Reshaping a nanobody against a Roadblock/LAMTOR2 domain

The starting design was a 125-residue nanobody lying against an exposed strand, a loop and a helix of its target, a Roadblock/LAMTOR2 domain-containing protein from Bacteria candidate phyla. All structures and binding outcomes here were computed, not measured.

Target: MKIDDFTKIPRVLGAGLVSEDGFIIEGQAKFEYDTEKLGAIAARVVNRIKNSLGVAKASAIIYTKDNVLFLRDSADGIAFVICQKDANVGLVKIRLDKFA

Starting nanobody: EVQLVESGGGLVEAGGSLRLSCVASGLTFSRSSIAWFRQVPGQEREFVSHISRLDGSTYYADSVKGRFTISRDNAKNAMYLQMNELKPDDTAVYYCAAVDVRLTDSGLYTFKLFWGQGTQVTVSS

Structure prediction before any mutation:
């Protein structure tokens, strides 16, 4: 599953892969600015969870007023997907769980 | 064609300094997120430092903070890493990296990472 396959899912706004320090490795989005900012946030959130719980890997689904944000550790970094609130959360999660 | 070319690596005694350079063609550093990474053979690449495309802010790995300084010269389309107080643990191949942002015909923004070929830094004790 490639990062650019996620924007083909209805109501997905963007997806990307970031380093643990928040540097964008690759990504695709319907908006330029927010993808890099969301990537930096994704790295901070995942690292905080791992440090607080003493675990090597973490994933999260975060609901906001307008959006759903998916975060997942992977071998190549931290993957993130941002969607509109009415997106198919189950489909996005299944696809993200198959992301290497 | 995007090309990133590093230079300035070499052998230096512990406590010494080196200045790495990276010159780009095919992309514009002033509009790119740009970074230095390093790699020891048999290990994953490690983040060293980066300049954000969005606001020009600089970031450093904890292991180099206070000793390394990243900078950019937009007129020369070049990035630099000033490395001071070098330690044997800094021995690695140093890679220049840049994230190019493009707008596709379908109206999507894509972010693509490009790498240089690397320059060896060896710090003797």
């Amino acid at each position: 599953m490639k990062i650019d396959d996620f924007t083909k899912i209805p109501r997905v706004l963007g997806a990307g892969l970031v380093s643990e320090d928040g540097f964008i490795i690759e990504g695709q989005a319907k908006f330029e600015y927010d993808t890099e900012k969301l990537g930096a946030i994704a790295a901070r959130v995942v690292n905080r969870i791992k440090n607080s719980l003493g675990v090597a890997k973490a994933s999260a689904i975060i609901y906001t007023k307008d959006n759903v944000l998916f975060l997942r550790d992977s071998a190549d970094g931290i993957a993130f997907v941002i969607c509109q609130k009415d997106a198919n959360v189950g489909l996005v999660k299944i696809r993200l769980d198959k992301f290497a | 064609e995007v090309q990133l070319v590093e230079s300035g690596g070499g052998l230096v005694e512990a406590g010494g300094s080196l200045r790495l350079s990276c010159v780009a063609s095919g992309l514009t550093f002033s509009r790119s997120s740009i970074a230095w990474f390093r790699q020891v053979p048999g290990q994953e690449r490690e983040f060293v430092s980066h300049i954000s495309r969005l606001d020009g802010s600089t970031y450093y790995a904890d292991s180099v903070k206070g000793r390394f300084t990243i900078s950019r010269d937009n007129a020369k389309n070049a990035m630099y890493l000033q490395m001071n107080e070098l330690k044997p643990d800094d021995t690695a191949v140093y890679y220049c990296a840049a994230v190019d942002v493009r707008l596709t015909d379908s109206g999507l923004y894509t972010f693509k990472l490009f790498w240089g070929q690397g320059t060896q830094v060896t710090v003797s004790s």

With each chain numbered sequentially, CDR3 ran along the target's strand, Tyr109 and Phe111 making backbone hydrogen bonds to target Ala29 and Gly27. The binder's Ala35, Phe37, His50, Val99 and Leu113 surrounded target Phe23. At the acidic helix, binder Ser33 hydrogen-bonded to target Glu36, and Arg53 formed a salt bridge with target Glu32. Each variant was built on and compared with the template, meaning the best design up to that point.

According to the prediction, Ser52Trp+Lys112Arg made the binder better at holding the target. Ser52 in CDR2 had made no steady contact, whereas tryptophan reached the helix and packed against target Glu36 and Ala40. Arg112 in CDR3 only grazed target Ile25 and Glu26. The surface covered by the indole seemed the likelier source of the gain, although the mutations were not separated. This variant became the template.

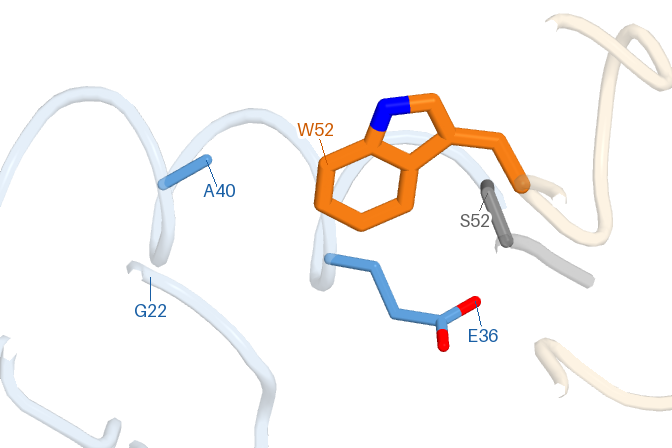
Ser52Trp beside target Gly22, Glu36 and Ala40, with the old side chain gray, the new one orange and target residues blue. Each close-up shows one of several predicted models, with close polar atoms joined by dashes; the description keeps to bonds found in a majority of the models.

With Ser33Asn+Arg112Lys, predicted binding dropped. Asparagine in CDR1 kept the hydrogen bond to target Glu36 but gave up the serine's contact with target Phe23, while Lys112 no longer brushed target Glu26. Evidently, preserving that hydrogen bond was not enough.

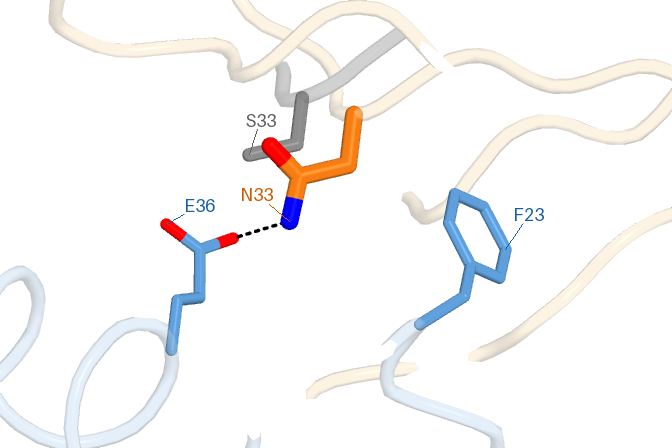
Ser33Asn with target Phe23 and Glu36.

Swapped into the template, Thr110Val+Phe111Ile impaired modelled binding. Valine rested on target Gln28 just as threonine had. Isoleucine kept the backbone bond but fell short of target Glu36, and Arg53 lost its salt bridge to target Glu32. A shorter, β-branched side chain probably filled the space between strand and helix less well.

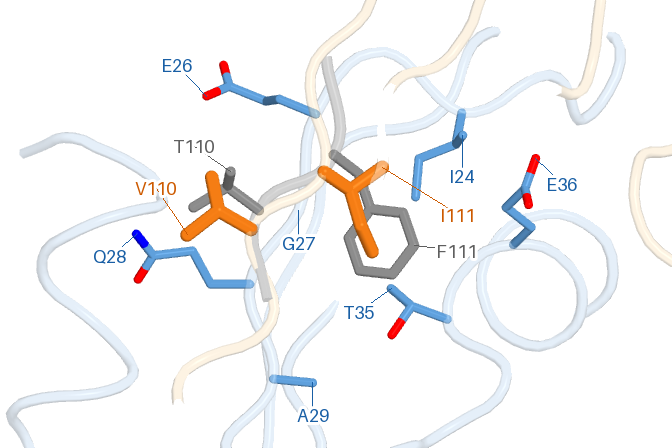
Phe111Ile+Thr110Val with target Ile24, Gly27, Gln28, Thr35 and Glu36.

For Phe111Gln+Leu113Ile, computed binding got worse. Ile113 reproduced the leucine's packing on target Phe23 and Ile25 and its backbone bond to the latter. Gln111 traded packing against target Thr35 and Glu36 for a hydrogen bond to Thr35, which may not have repaid the cost of burying an amide.

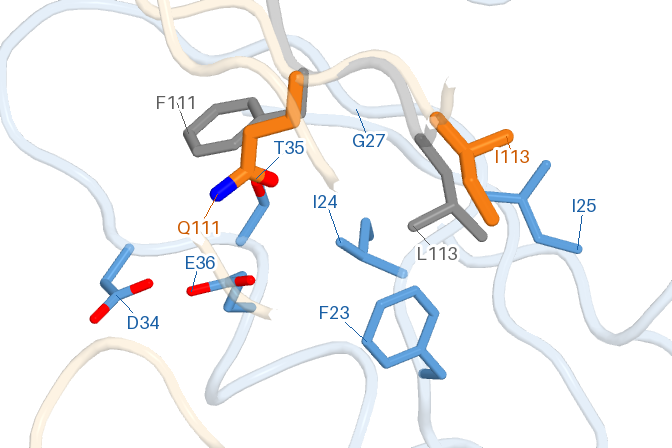
Phe111Gln+Leu113Ile with target Phe23, Ile24, Ile25, Thr35 and Glu36.

Once Ser33Asp+Tyr109Leu+Arg112Lys was introduced, the predicted interaction persisted about unaltered. The contacts did not explain this tolerance. Asp33 put a negative charge near target Glu36, Leu109 kept its backbone bond but lost the tyrosine's packing on target Phe31 and Glu32, and the Arg53 salt bridge disappeared. The template stayed as it was.

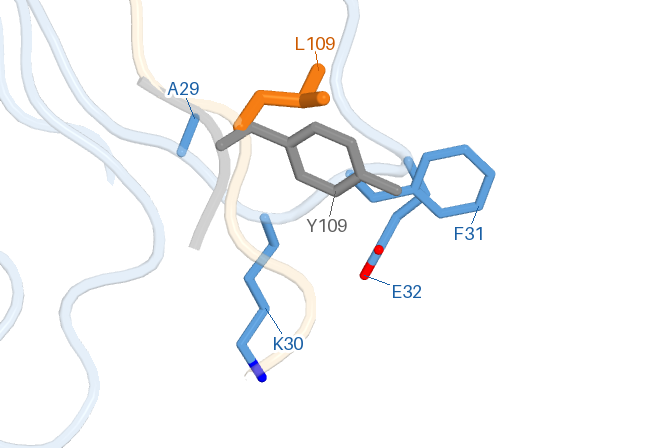
Tyr109Leu with target Ala29, Lys30, Phe31 and Glu32.

The prediction for Ile34Lys+Phe111His was a poorer hold on the target. Binder residue 34 scarcely touched target Phe23 in either form, and histidine retained all the phenylalanine's partners, so no lost contact accounted for it. The imidazole may have been too polar, or lysine may have disturbed a position that normally faces the nanobody's core.

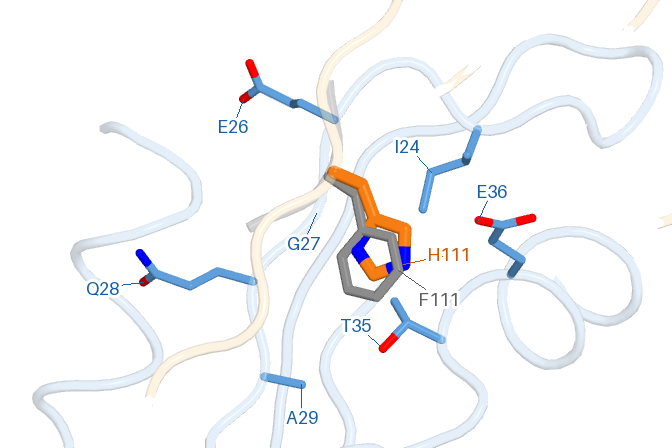
Phe111His with target Ile24, Gly27, Thr35 and Glu36.

Given Ser33Ala+Trp52Tyr, expected binding fell. Alanine could not hydrogen-bond to target Glu36, and tyrosine lay against target Glu36 and Lys37, leaving Ala40. Binder Ser57 gained a hydrogen bond to that lysine, but Phe111 lost touch with the glutamate. The smaller ring perhaps fitted the helix less well, though either mutation could have contributed.

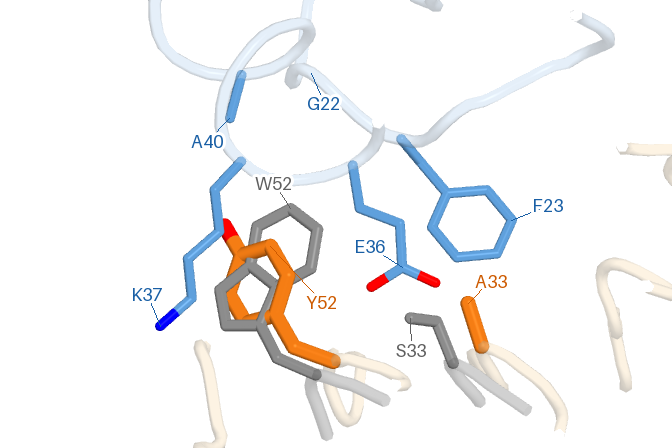
Trp52Tyr+Ser33Ala with target Phe23, Glu36, Lys37 and Ala40.

Placed in the template, Ile34Val+His50Lys+Leu113Tyr severely impaired predicted binding. Val34 made no steady contact, and Lys50 still lay against target Phe23, now bringing a charge to it. Tyr113 only skimmed the target and lost the backbone bond to its Ile25. Binder Phe47 picked up contact with target Phe23 as Val99 lost it, suggesting that the pocket around this ring had been distorted.

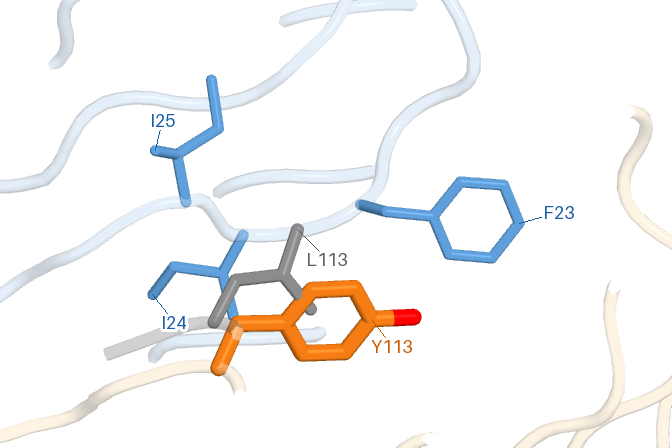
Leu113Tyr with target Phe23, Ile24 and Ile25.

With Phe111Ala+Leu113Tyr, modelled binding got far worse, and the nanobody could not be placed reliably. Alanine removed the ring that had rested on target Ile24, Gly27, Thr35 and Glu36, while tyrosine added bulk where leucine had paired with the strand. Two CDR3 anchors were probably compromised together.

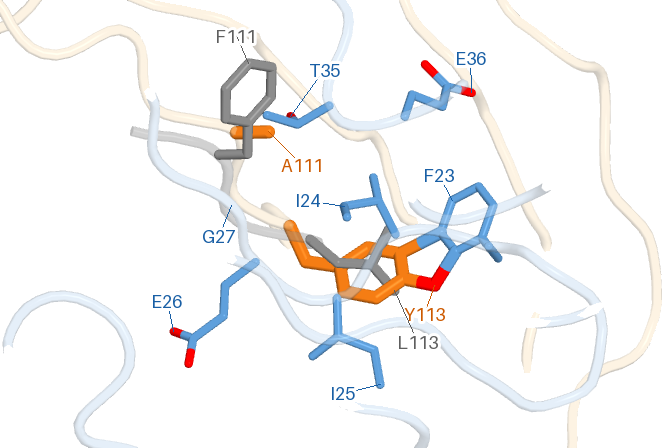
Phe111Ala+Leu113Tyr with target Phe23, Ile24, Ile25, Gly27 and Thr35.

Once Ser33Lys+Val99Tyr was introduced, the computed interaction weakened sharply, leaving no dependable binding geometry. Both original residues had been compact neighbours of target Phe23. A lysine might seem attractive near target Glu36, but there was probably too little room for these larger side chains.

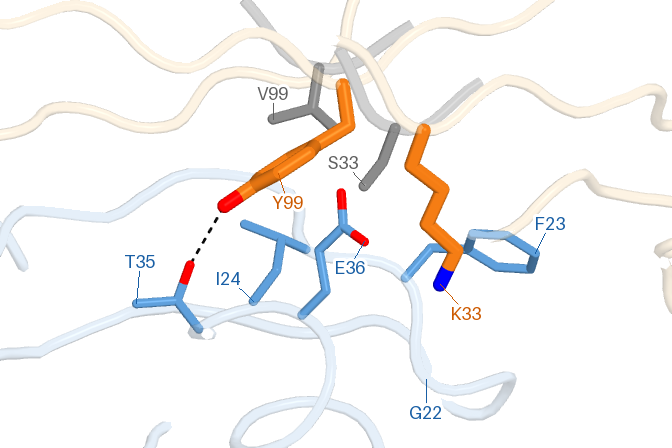
Val99Tyr+Ser33Lys with target Phe23, Ile24 and Glu36.

According to the prediction, Ser33Asn+Val101Asn+Arg112Leu made the binder much worse at holding the target, and its placement was uncertain. Val101 and Arg112 had only brushed target Glu32 and the strand, so their contacts hardly explained so large a fall. Effects on the shape of CDR3 may have compounded the change at 33.

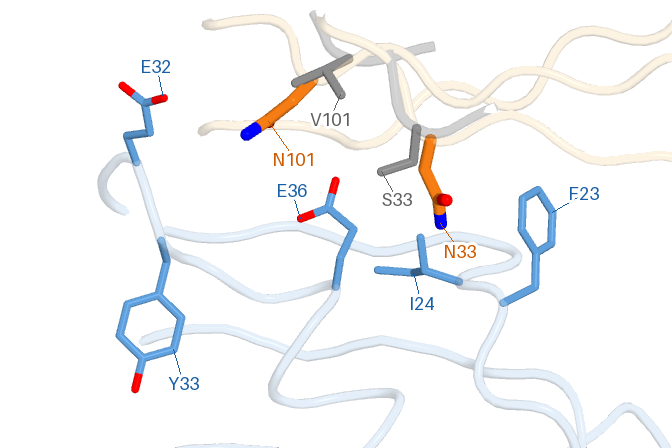
Ser33Asn+Val101Asn with target Phe23, Glu32 and Glu36.

With Trp52Ile+Leu113Phe, predicted binding dropped steeply. Isoleucine made no steady contact, forfeiting the tryptophan's packing on the helix. Phe113 still touched target Phe23 and Ile25 but, like tyrosine before it, lost the backbone bond, hinting that a ring here kept the two main chains apart.

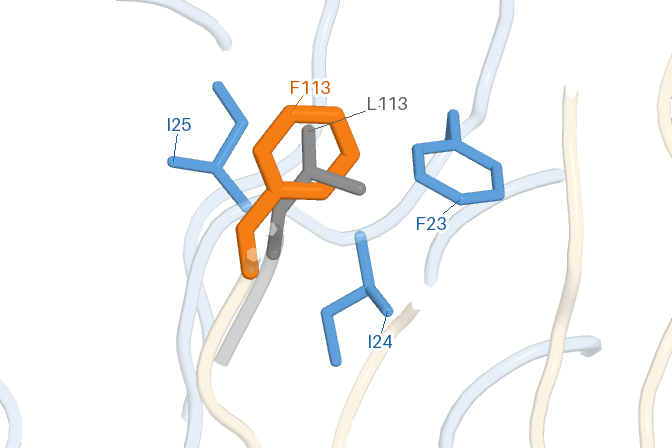
Leu113Phe with target Phe23, Ile24 and Ile25.

Swapped into the template, Ile34Val+Phe111Leu+Leu113Arg boosted modelled binding. Val34 remained marginal to the interface, and Leu111 kept all the phenylalanine's partners. Arg113 preserved both the packing on target Phe23 and Ile25 and the backbone bond, plausibly because its flexible aliphatic stem could stand in for leucine. With the contacts essentially unchanged, the source of the gain was unclear. All three mutations entered the template.

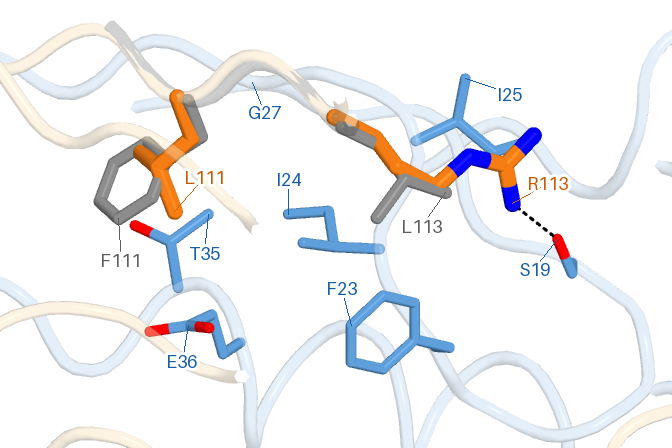
Phe111Leu+Leu113Arg with target Phe23, Ile24, Ile25, Thr35 and Glu36.

For Arg53Met+Leu111Phe, computed binding got better. Arg53 had by then been forming a salt bridge with target Glu36. Methionine instead packed along target Glu32, Tyr33 and Glu36, and both it and binder Leu54 made backbone hydrogen bonds to that last glutamate. The restored Phe111 touched target Glu32 in place of Glu36, while Val101 and Tyr109 gained packing on target Glu32 and Lys30, respectively. Closer fit apparently outweighed losing both the arginine's salt bridge and one between binder Asp55 and target Lys37. Both mutations were carried forward.

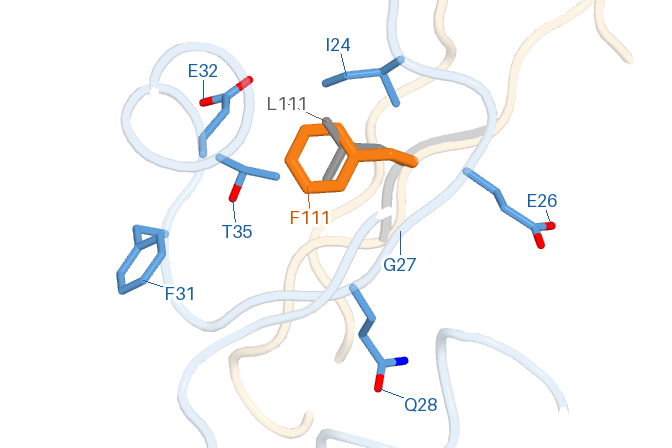
Leu111Phe with target Ile24, Gly27, Glu32 and Thr35.

Once Ala35Tyr+His50Pro+Phe111Leu was introduced, the predicted interaction weakened greatly. Tyr35 still touched target Phe23, but Pro50 did not. Leu111 lost its backbone bond and the helix contacts, and Met53 came away from target Glu32 and Glu36, although Val99 now reached the latter. Since leucine had been tolerated at 111, the bulky tyrosine and the proline within a binder strand were the stronger suspects.

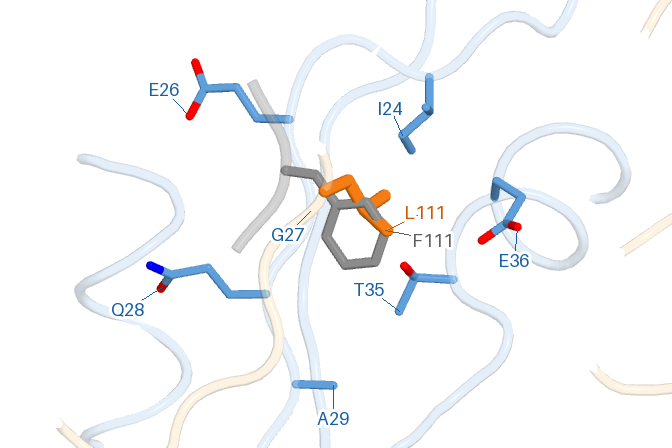
Phe111Leu with target Ile24, Gly27, Thr35 and Glu36.

The prediction for Ser33Ala+Leu54Ile was a firmer hold on the target. Ala33 kept its contact with target Phe23 and shed the hydrogen bond to target Glu36, while Ile54 matched leucine in packing on target Tyr33 and bonding to Glu36 through its backbone. With CDR2 now satisfying that glutamate, the serine hydroxyl may have become dispensable, which could explain why alanine fared differently than it had alongside Trp52Tyr. This became the template.

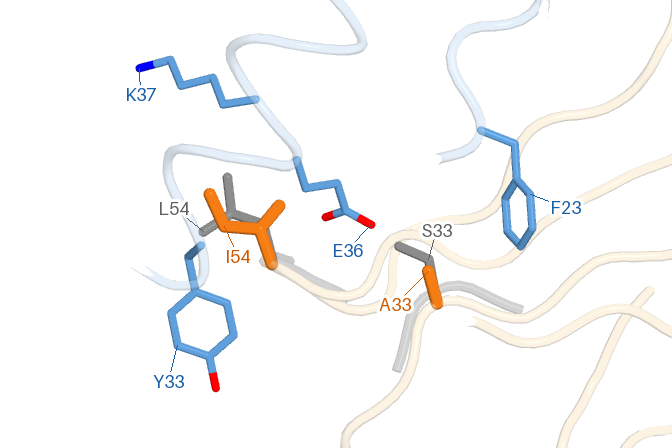
Leu54Ile+Ser33Ala with target Phe23, Tyr33 and Glu36.

Given Leu108Ile+Tyr109Lys, expected binding fell a long way. Ile108 kept target Gln28 but lost Lys30. Lys109 hydrogen-bonded to the backbone of target Phe31 and Tyr33, yet surrendered the tyrosine's packing on Lys30 and Glu32. Binder Met53 and Val101 also lost helix contacts, so the new polar bonds seemed poor compensation for a broader loosening.

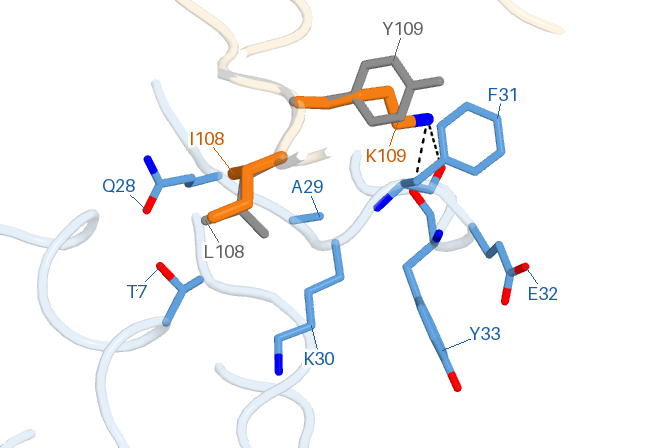
Tyr109Lys+Leu108Ile with target Gln28, Lys30, Phe31, Glu32 and Tyr33.

Placed in the template, Tyr109Arg+Phe111Ile+Arg112Met badly impaired predicted binding, and no trustworthy complex emerged. It removed both aromatic rings from this stretch of CDR3, along with the charge of Arg112, which in this template formed a salt bridge with target Asp4. Their separate costs could not be distinguished.

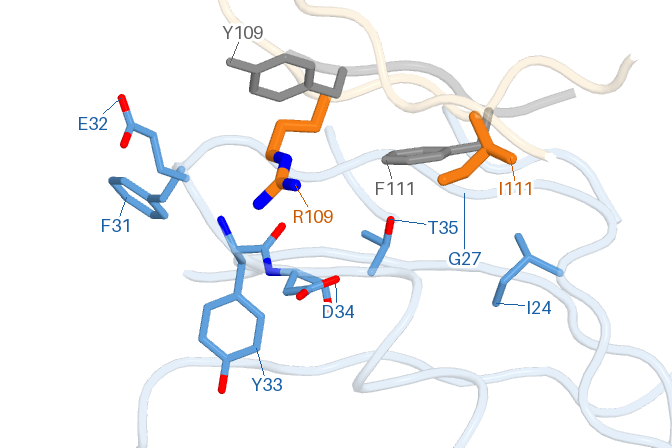
Phe111Ile+Tyr109Arg with target Ile24, Gly27, Phe31, Glu32 and Thr35.

The best design overall therefore carried Ser33Ala+Ile34Val+Ser52Trp+Arg53Met+Leu54Ile+Lys112Arg+Leu113Arg. It was predicted to bind far better than the start, with a confidently modelled interface.

Final nanobody: EVQLVESGGGLVEAGGSLRLSCVASGLTFSRSAVAWFRQVPGQEREFVSHIWMIDGSTYYADSVKGRFTISRDNAKNAMYLQMNELKPDDTAVYYCAAVDVRLTDSGLYTFRRFWGQGTQVTVSS

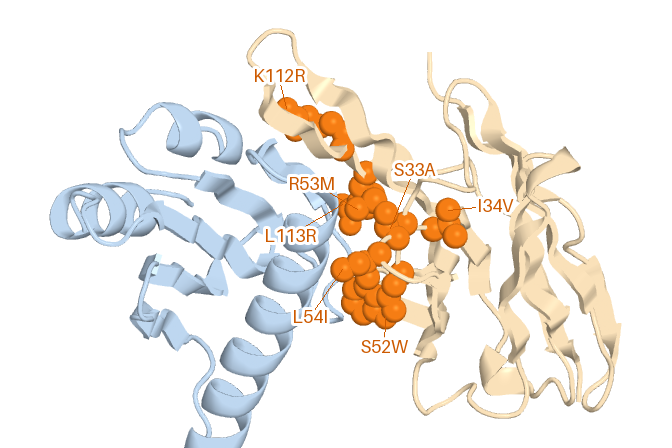
The whole final complex, with the target pale blue, the binder pale orange and side chains that differ from the start as orange spheres.

Taken together, the predictions favored a binder that enclosed target Phe23, paired with the neighbouring strand and packed closely against the helix. Around Phe23, they favored compact residues at binder positions 33, 35 and 99, with His50 retained. Along the strand, they favored backbone bonds from binder 109, 111 and 113 to target Ala29, Gly27 and Ile25, supported by Leu108, tyrosine at 109, phenylalanine or sometimes leucine at 111, and arginine or leucine at 113. On the helix, they favored Trp52, Met53 and Ile54 or Leu54, with the CDR2 backbone bonding to target Glu36. The final salt bridges came from binder Arg31 and Arg112, to target Glu32 and Asp4.

Because mutations always came in groups, the warnings applied to combinations. The predictions disfavored variants that crowded target Phe23, shrank Trp52, put an aromatic ring at 113, or placed a small, polar or β-branched residue at 111. Despite the helix's acidity, they also disfavored those that put a positive charge at 33 or 109.